Designing an antibody Fv against a HicA family toxin

The target is a type II toxin-antitoxin HicA family toxin from Thermaceae, possibly one domain of it: MGRKRKLLEKLRRLPPEMSYEEVELLLTSFGFEHVRSKGSHHQFRHFRGTKLTVPKHGGQMVKRTYLRQVLEALEKVTGKAVEELLEEA

The starting Fv is: VH: EVQLVESGGGLVQPGGSLRLSCAASGFKLKFFDMNWVRQAPGKGLEWVGQIKIKKNSYTTHYAESVKGRFTISRDDSKNSLYLQMNSLKTEDTAVYYCARRSVSTTSTFYWGQGTTVTVSS VL: DIVMTQTPLSLSVTPGQPASISCKSSQSLVDDLGFNQLNWVLQKPGQSPQRLIYEASNRDSGVPDRFSGSGSGTDFTLKISRVEAEDVGVYYCMQLLNLVTFGQGTKLEIK

The predicted pose of the binder on its target:
């Protein structure tokens, strides 16, 4: 319960990076599935069709540029701003 | 499901006034900058104006072609966006779309269904 | 104001052939974070506009792989590798860096 909210708050701040594990947990909690990996590139798919590739930097981290794409994907699949998702969490 | 539904279009004489509404559902309007875009028959898309969220003091901006005649307002408690159009000209004949613009993500639009305004003698 | 210039204004393409649409802005569309604030939008006949490409090169979900966007700064291109009948409509580039401006549109027809 509180972990989803904490990860969402962290993502909203768009830090220089987040761990891949944090990003994966957040994506799966919103209905994304990890489909495959090609090297450092991890592909996710939402049951509504949204696709997202999450590259790891340094083997473990996801850089801000890709965190913006994660945030966009969450808004797309829910239809809601992250601030509204936080109010519901 | 996310929806934006425009209403209030119709036939009006030059020099007249009309008020368009845009009802939002499936999300809270208060978190999005809102835009009006129009399309004259057989023509391209033309941005009309925007209104920002409360955090940015509801600041408005307008295309030069409508400045001084059109006023955008919002009522976040009613989840609604408005366009007051005064001193209408035949050139204002168009389909009017409302659109939301993300502020916390990439700046992308989600488009409404459109409402038709005809300004004719 | 940022001016957006689109070329060509119309295209007639044999099915299966490529198409390319150019969009040029009067100023750089790169924001403070290094992202190009340029979208491509398709309006199919009788429909509201729909998103195709955001930030110059990212396909919106559900957009076929035959669509690709490229470019940076002031020069942008939308390419369709093999045009299909369902691709007919008017394609607009739009800048979102400072207010919003649309290109004139490019009408794509099959012939």
């Amino acid at each position: 319960m509180g972990r989803k909210r904490k990860l969402l708050e962290k993502l909203r701040r768009l830090p220089p990076e987040m761990s891949y594990e944090e990003v994966e947990l957040l994506l799966t909690s919103f209905g994304f599935e990890h489909v495959r990996s090609k090297g450092s590139h991890h592909q996710f798919r939402h049951f509504r069709g949204t696709k997202l590739t999450v590259p790891k930097h340094g083997g473990q981290m996801v850089k801000r540029t890709y965190l913006r794409q994660v945030l966009e994907a969450l808004e797309k699949v829910t239809g809601k701003a992250v601030e509204e998702l936080l109010e519901e969490a | 499901e996310v929806q934006l539904v425009e209403s209030g279009g119709g036939l009006v004489q030059p020099g007249g006034s009309l008020r368009l509404s845009c009802a939002a559902s499936g999300f809270k309007l208060k978190f999005f900058d809102m835009n009006w875009v129009r399309q004259a028959p057989g023509k391209g898309l033309e941005w009309v104006g925007q209104i920002k969220i409360k955090k940015n003091s509801y600041t408005t901006h307008y295309a030069e072609s409508v400045k001084g005649r059109f006023t955008i307002s919002r009522d976040d408690s009613k989840n609604s966006l408005y366009l007051q159009m005064n001193s209408l000209k035949t050139e204002d004949t168009a389909v009017y779309y409302c659109a939301r613009r993300s502020v916390s993500t990439t700046s992308t639009f989600y488009w409404g269904q459109g409402t038709t305004v005809t300004v004719s003698s | 104001d940022i001016v957006m210039t689109q070329t060509p204004l119309s295209l007639s393409v044999t099915p299966g052939q490529p198409a390319s649409i150019s969009c040029k802005s009067s100023q750089s569309l790169v924001d403070d974070l290094g992202f190009n604030q340029l979208n491509w939008v398709l309006q199919k006949p009788g429909q509201s506009p729909q998103r195709l490409i955001y930030e110059a090169s990212n396909r919106d979900s559900g957009v076929p792989d035959r669509f690709s966007g490229s470019g940076s700064g002031t020069d942008f291109t939308l390419k369709i590798s093999r045009v299909e009948a369902e691709d007919v409509g008017v394609y607009y580039c739009m800048q979102l860096l400072n207010l919003v401006t649309f290109g004139q549109g490019t009408k794509l027809e099959i012939k």

The site is mostly helical, running from R64 and R68 through E72, E75 and K76 to the G79–A81 loop and acidic E83, E84 and E87. Target residues have no prefix, while H: and L: mark the binder's heavy and light chains, each numbered sequentially. All structures and outcomes here are computed, not measured.

In the first round, L:F35 in CDR-L1 rests against T65 and R68. What does L:F35H do?

Prediction: It is expected to impair binding severely, and no reliable pose emerges. The smaller, more polar ring probably covers this helix surface less well.

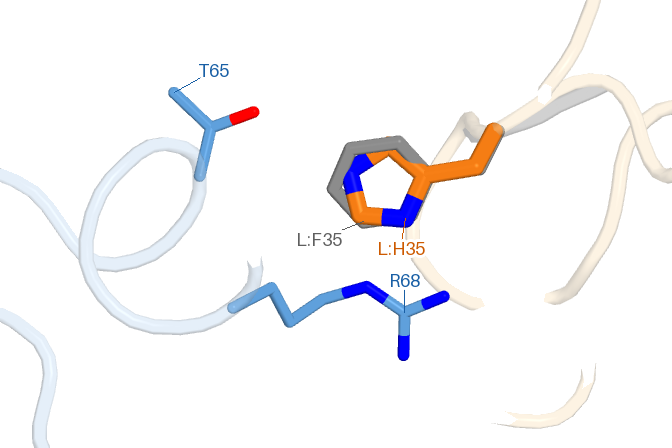
L:F35H overlaid on the earlier pose, with the old side chain gray, the new one orange and target T65 and R68 blue. Here and below, any dashes link polar atoms that lie close in one sampled model; only those that persist from model to model count as bonds in the text.

H:F27 in CDR-H1 only grazes G79, K80 and E84. What follows from H:F27K?

Prediction: The modelled interaction gets much weaker, with no dependable pose. Such faint contacts hardly explain this, so the ring may support the loop's own shape.

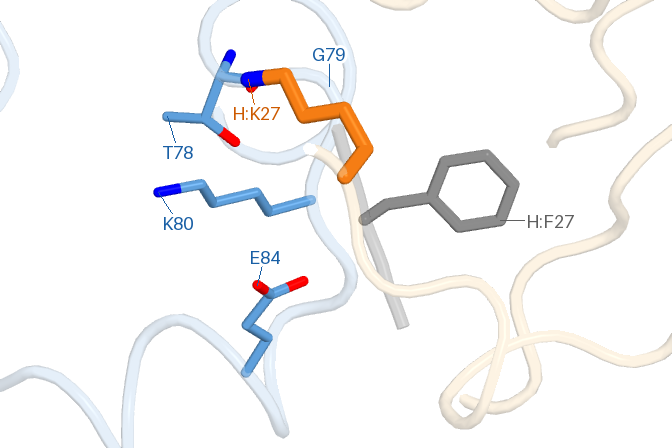
H:F27K near target T78, G79, K80 and E84.

H:F31 lies against A81, E83, E84 and E87, while L:L33 brushes R68. How do H:F31R and L:L33A fare together?

Prediction: The pair is predicted to be strongly deleterious, leaving the pose uncertain. Losing aromatic packing may outweigh any attraction to the glutamates, though either replacement could be responsible.

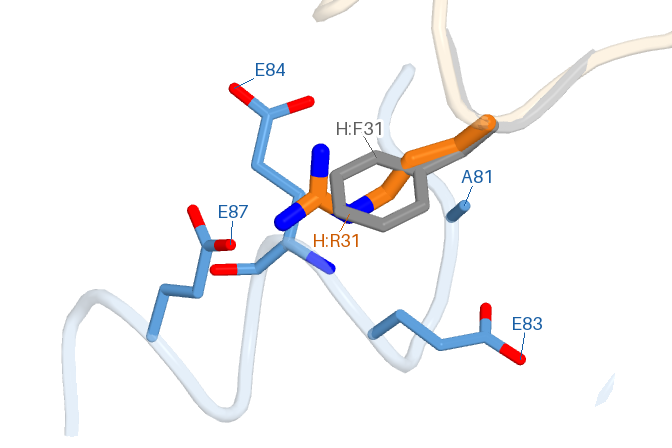
H:F31R overlaid on the earlier pose, with target A81, E83, E84 and E87.

What if L:L33K alone replaces that leucine at the edge of R68?

Prediction: It is predicted to improve binding, and this design becomes the current lead. The lysine makes no lasting target contact and L:F35 leaves T65, so the contacts do not explain the gain.

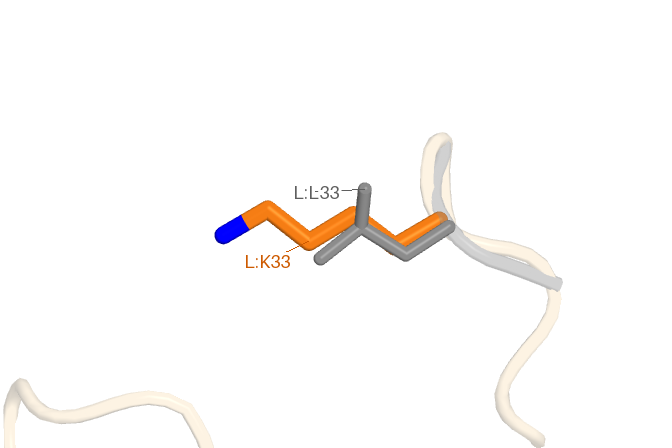
L:L33K, with the old binder overlaid on the new pose and no target residue close enough to draw.

L:D60 in CDR-L2 forms a salt bridge with K76. What is the effect of L:D60K?

Prediction: The variant is expected to be a far weaker binder and cannot be placed reliably. The charge reversal probably turns attraction to K76 into repulsion.

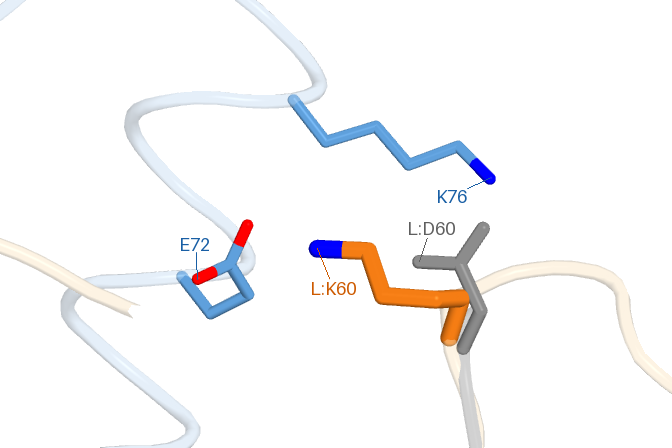
L:D60K overlaid on the earlier pose, with target E72 and K76.

In the current lead, H:F27 leans on K80, and H:S104 in CDR-H3 skims E75. What comes of H:F27H with H:S104T?

Prediction: The modelled interaction gets stronger, and both are kept. H:T104 sits against V82 and hydrogen-bonds to E83, while H:H27 makes only glancing contacts. Elsewhere, H:T108 bonds to E72 and L:F35 reaches R64 and T65, though H:F31 leaves E87. Threonine's added methyl may help it pack, but its share is not isolated.

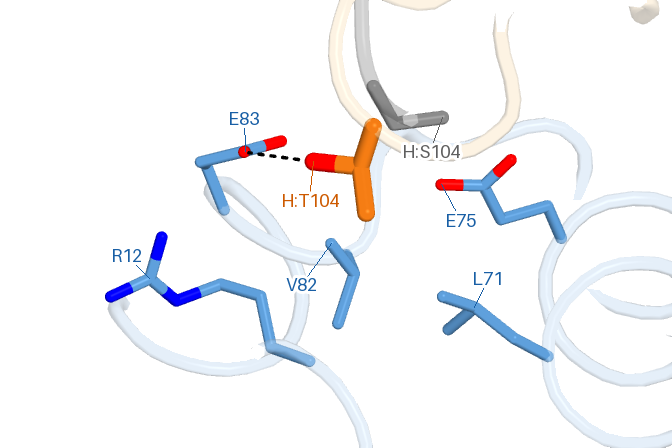
H:S104T among target R12, L71, E75, V82 and E83.

H:F32 in CDR-H1 touches A81. How does H:F32Y affect binding?

Prediction: This replacement is predicted to be beneficial and joins the current lead. The ring stays on A81, and the tyrosine adds hydrogen bonds to the A81 backbone and E84, the likely source of the gain. Among other shifts, H:R100 regains a salt bridge with E75 and H:K28 loses one with E87.

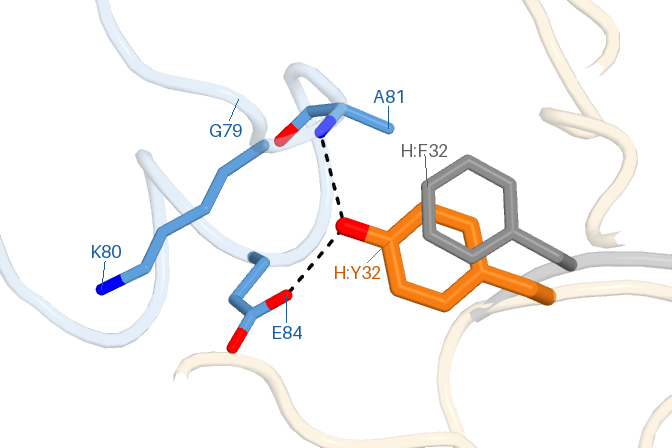
H:F32Y beside target G79, K80, A81 and E84.

H:S107 in CDR-H3 hydrogen-bonds to E72. What happens with H:S107K?

Prediction: It is predicted to weaken binding greatly. The lysine finds no stable partner, and H:R100 and H:S102 lose their bonds to E75. Despite the nearby acids, a long side chain here seems to disturb the loop.

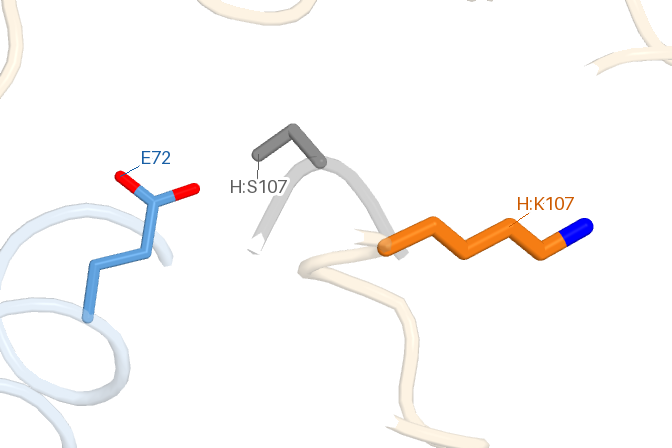
H:S107K with target E72.

L:S61 in CDR-L2 lightly touches T50, K51 and K76. How does L:S61P compare?

Prediction: A weaker binder is expected. Proline settles against T50 and K76, but H:T105 and H:S107 lose contact with E72. Its rigid backbone may shift how the Fv sits.

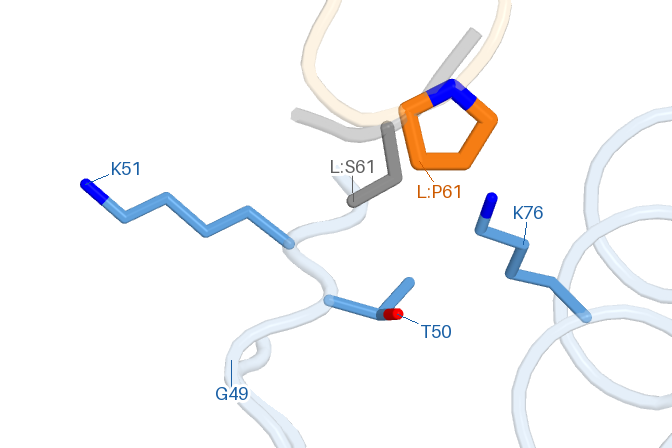
L:S61P near target G49, T50, K51 and K76.

H:H27 grazes E84, H:T108 bonds to E72 and lies against E75, and L:Q37 brushes R68. What do H:H27F, H:T108S and L:Q37L do together?

Prediction: They are predicted to strengthen binding, and all are carried forward. H:S108 hydrogen-bonds to E75, while the restored H:F27 and the new L:L37 stay peripheral. R68 gains a bond to the H:T104 backbone and a salt bridge with L:D31. Better engagement of E75 and R68 is a plausible cause, though no single replacement can take the credit.

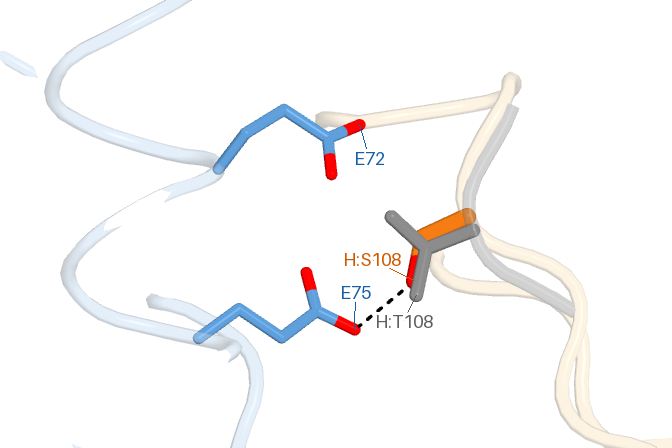
H:T108S with target E72 and E75.

L:S61 now rests on K76. What does L:S61A change?

Prediction: It is predicted to be neutral, so the current lead keeps serine. Alanine touches K76 too, suggesting that the hydroxyl matters little.

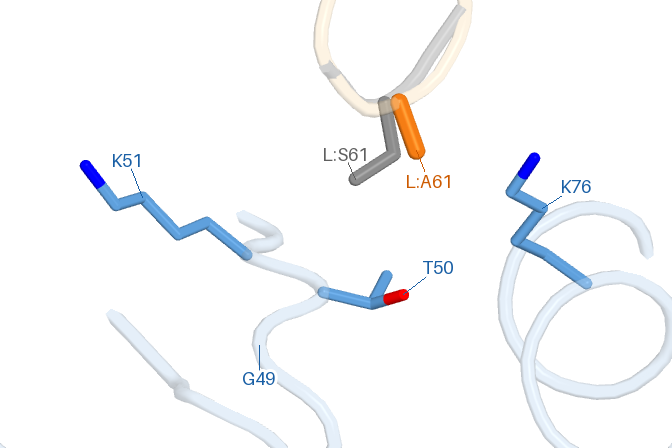
L:S61A near target G49, T50, K51 and K76.

H:K28 holds E84 through packing and a backbone hydrogen bond, H:T106 skims R68, and L:D32 has no lasting target contact. What about H:K28R, H:T106P and L:D32S?

Prediction: Modelled binding stays about the same, and none is adopted. Each new residue behaves like the old one, and H:T104 adds a contact with R12. The hydrogen bond at H:28 uses the backbone, which may explain the tolerance there.

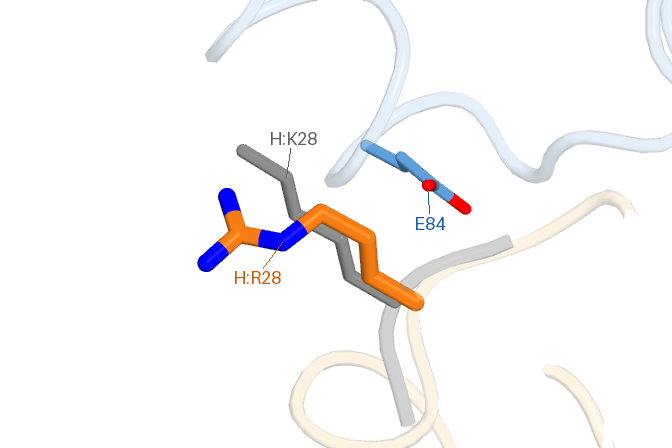
H:K28R with target E84.

H:Y32 bonds to A81 and E84, while H:R100 pairs with E75 and bonds to the G79 backbone. Where do H:Y32N and H:R100N lead?

Prediction: The pair is predicted to impair binding sharply. H:N32 scarcely reaches A81, H:N100 has no steady partner, and H:T104 loses its backbone bonds to R68 and E83. Asparagine is probably too short at both positions, and it lacks arginine's charge.

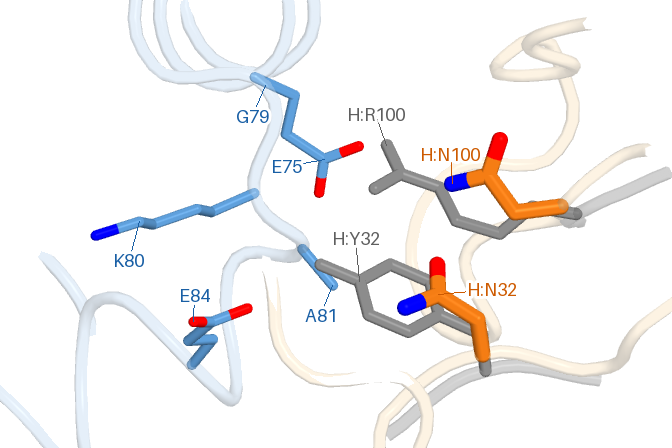
H:Y32N and H:R100N with target E75, G79, K80, A81 and E84.

With H:Y32 on A81 and E84, and H:S107 now just brushing E72, how does a round of H:Y32A and H:S107T turn out?

Prediction: The modelled interaction gets far weaker. H:T107 hydrogen-bonds to E72, but H:A32 loses hold of the target and the same H:T104 backbone bonds disappear. Removing the tyrosine is the likelier cause.

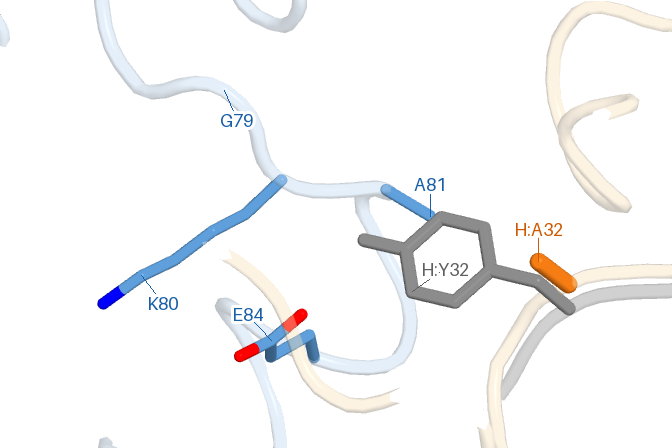
H:Y32A beside target G79, K80, A81 and E84.

H:K28 contacts E84, H:Y32 engages A81 and E84, and L:K33 now lies on target L14, near the like-charged R64. What results from H:K28R, H:Y32Q and L:K33E?

Prediction: This combination is expected to be a much weaker binder. H:R28 adds a salt bridge with E87 and L:E33 one with R68, yet H:Q32 only grazes A81, H:R100 parts from E75 and H:T104 again loses its backbone bonds. The new charge pairs apparently cannot offset these losses, although the replacements' effects are not separated.

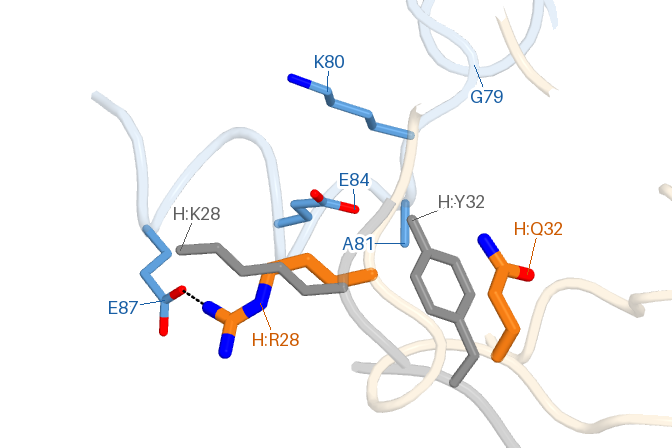
H:K28R and H:Y32Q with target G79, K80, A81, E84 and E87.

The best design comes from round ten and is predicted to bind far more strongly than the start. It carries H:F32Y, H:S104T, H:T108S, L:L33K and L:Q37L: VH: EVQLVESGGGLVQPGGSLRLSCAASGFKLKFYDMNWVRQAPGKGLEWVGQIKIKKNSYTTHYAESVKGRFTISRDDSKNSLYLQMNSLKTEDTAVYYCARRSVTTTSSFYWGQGTTVTVSS VL: DIVMTQTPLSLSVTPGQPASISCKSSQSLVDDKGFNLLNWVLQKPGQSPQRLIYEASNRDSGVPDRFSGSGSGTDFTLKISRVEAEDVGVYYCMQLLNLVTFGQGTKLEIK

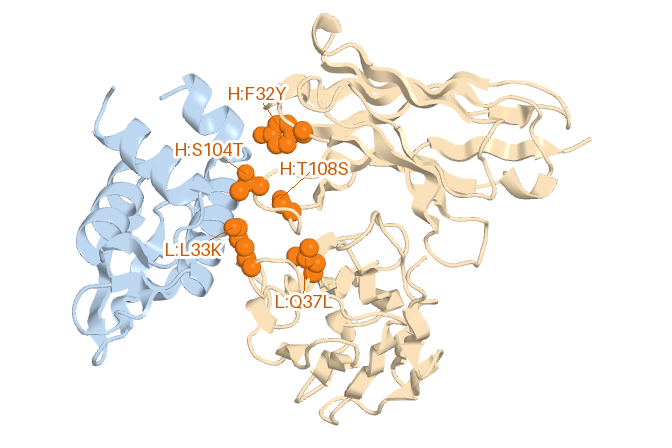
The final complex, with the target pale blue, the binder pale orange and side chains that differ from the start as orange spheres.

What does this target want from a binder? The predictions favor aromatic rings at both ends of the site: L:F35 against R64, T65 and R68, and H:F31 against E83, E84 and E87. At H:32 they favor tyrosine, which combines packing on A81 with hydrogen bonds. Every variant without a ring there is predicted to be much weaker, though each carries other replacements.

Between these ends, the favored model surrounds E75 with H:R100 and the small hydroxyl residues H:S102, H:T105 and H:S108, while H:T104 meets V82 and E83. The light chain supplies complementary charges, L:R51 for E72 and L:D31 and L:E55 for R68. Much of this network is inferred from contacts and is not tested by single replacements.

The predictions argue against adding positive charge simply because the site is rich in glutamate. Lysine is favored at L:33 but strongly disfavored at H:27, H:107 and L:60. They support keeping a ring at H:27, serine at H:107, aspartate at L:60, and serine or alanine rather than proline at L:61.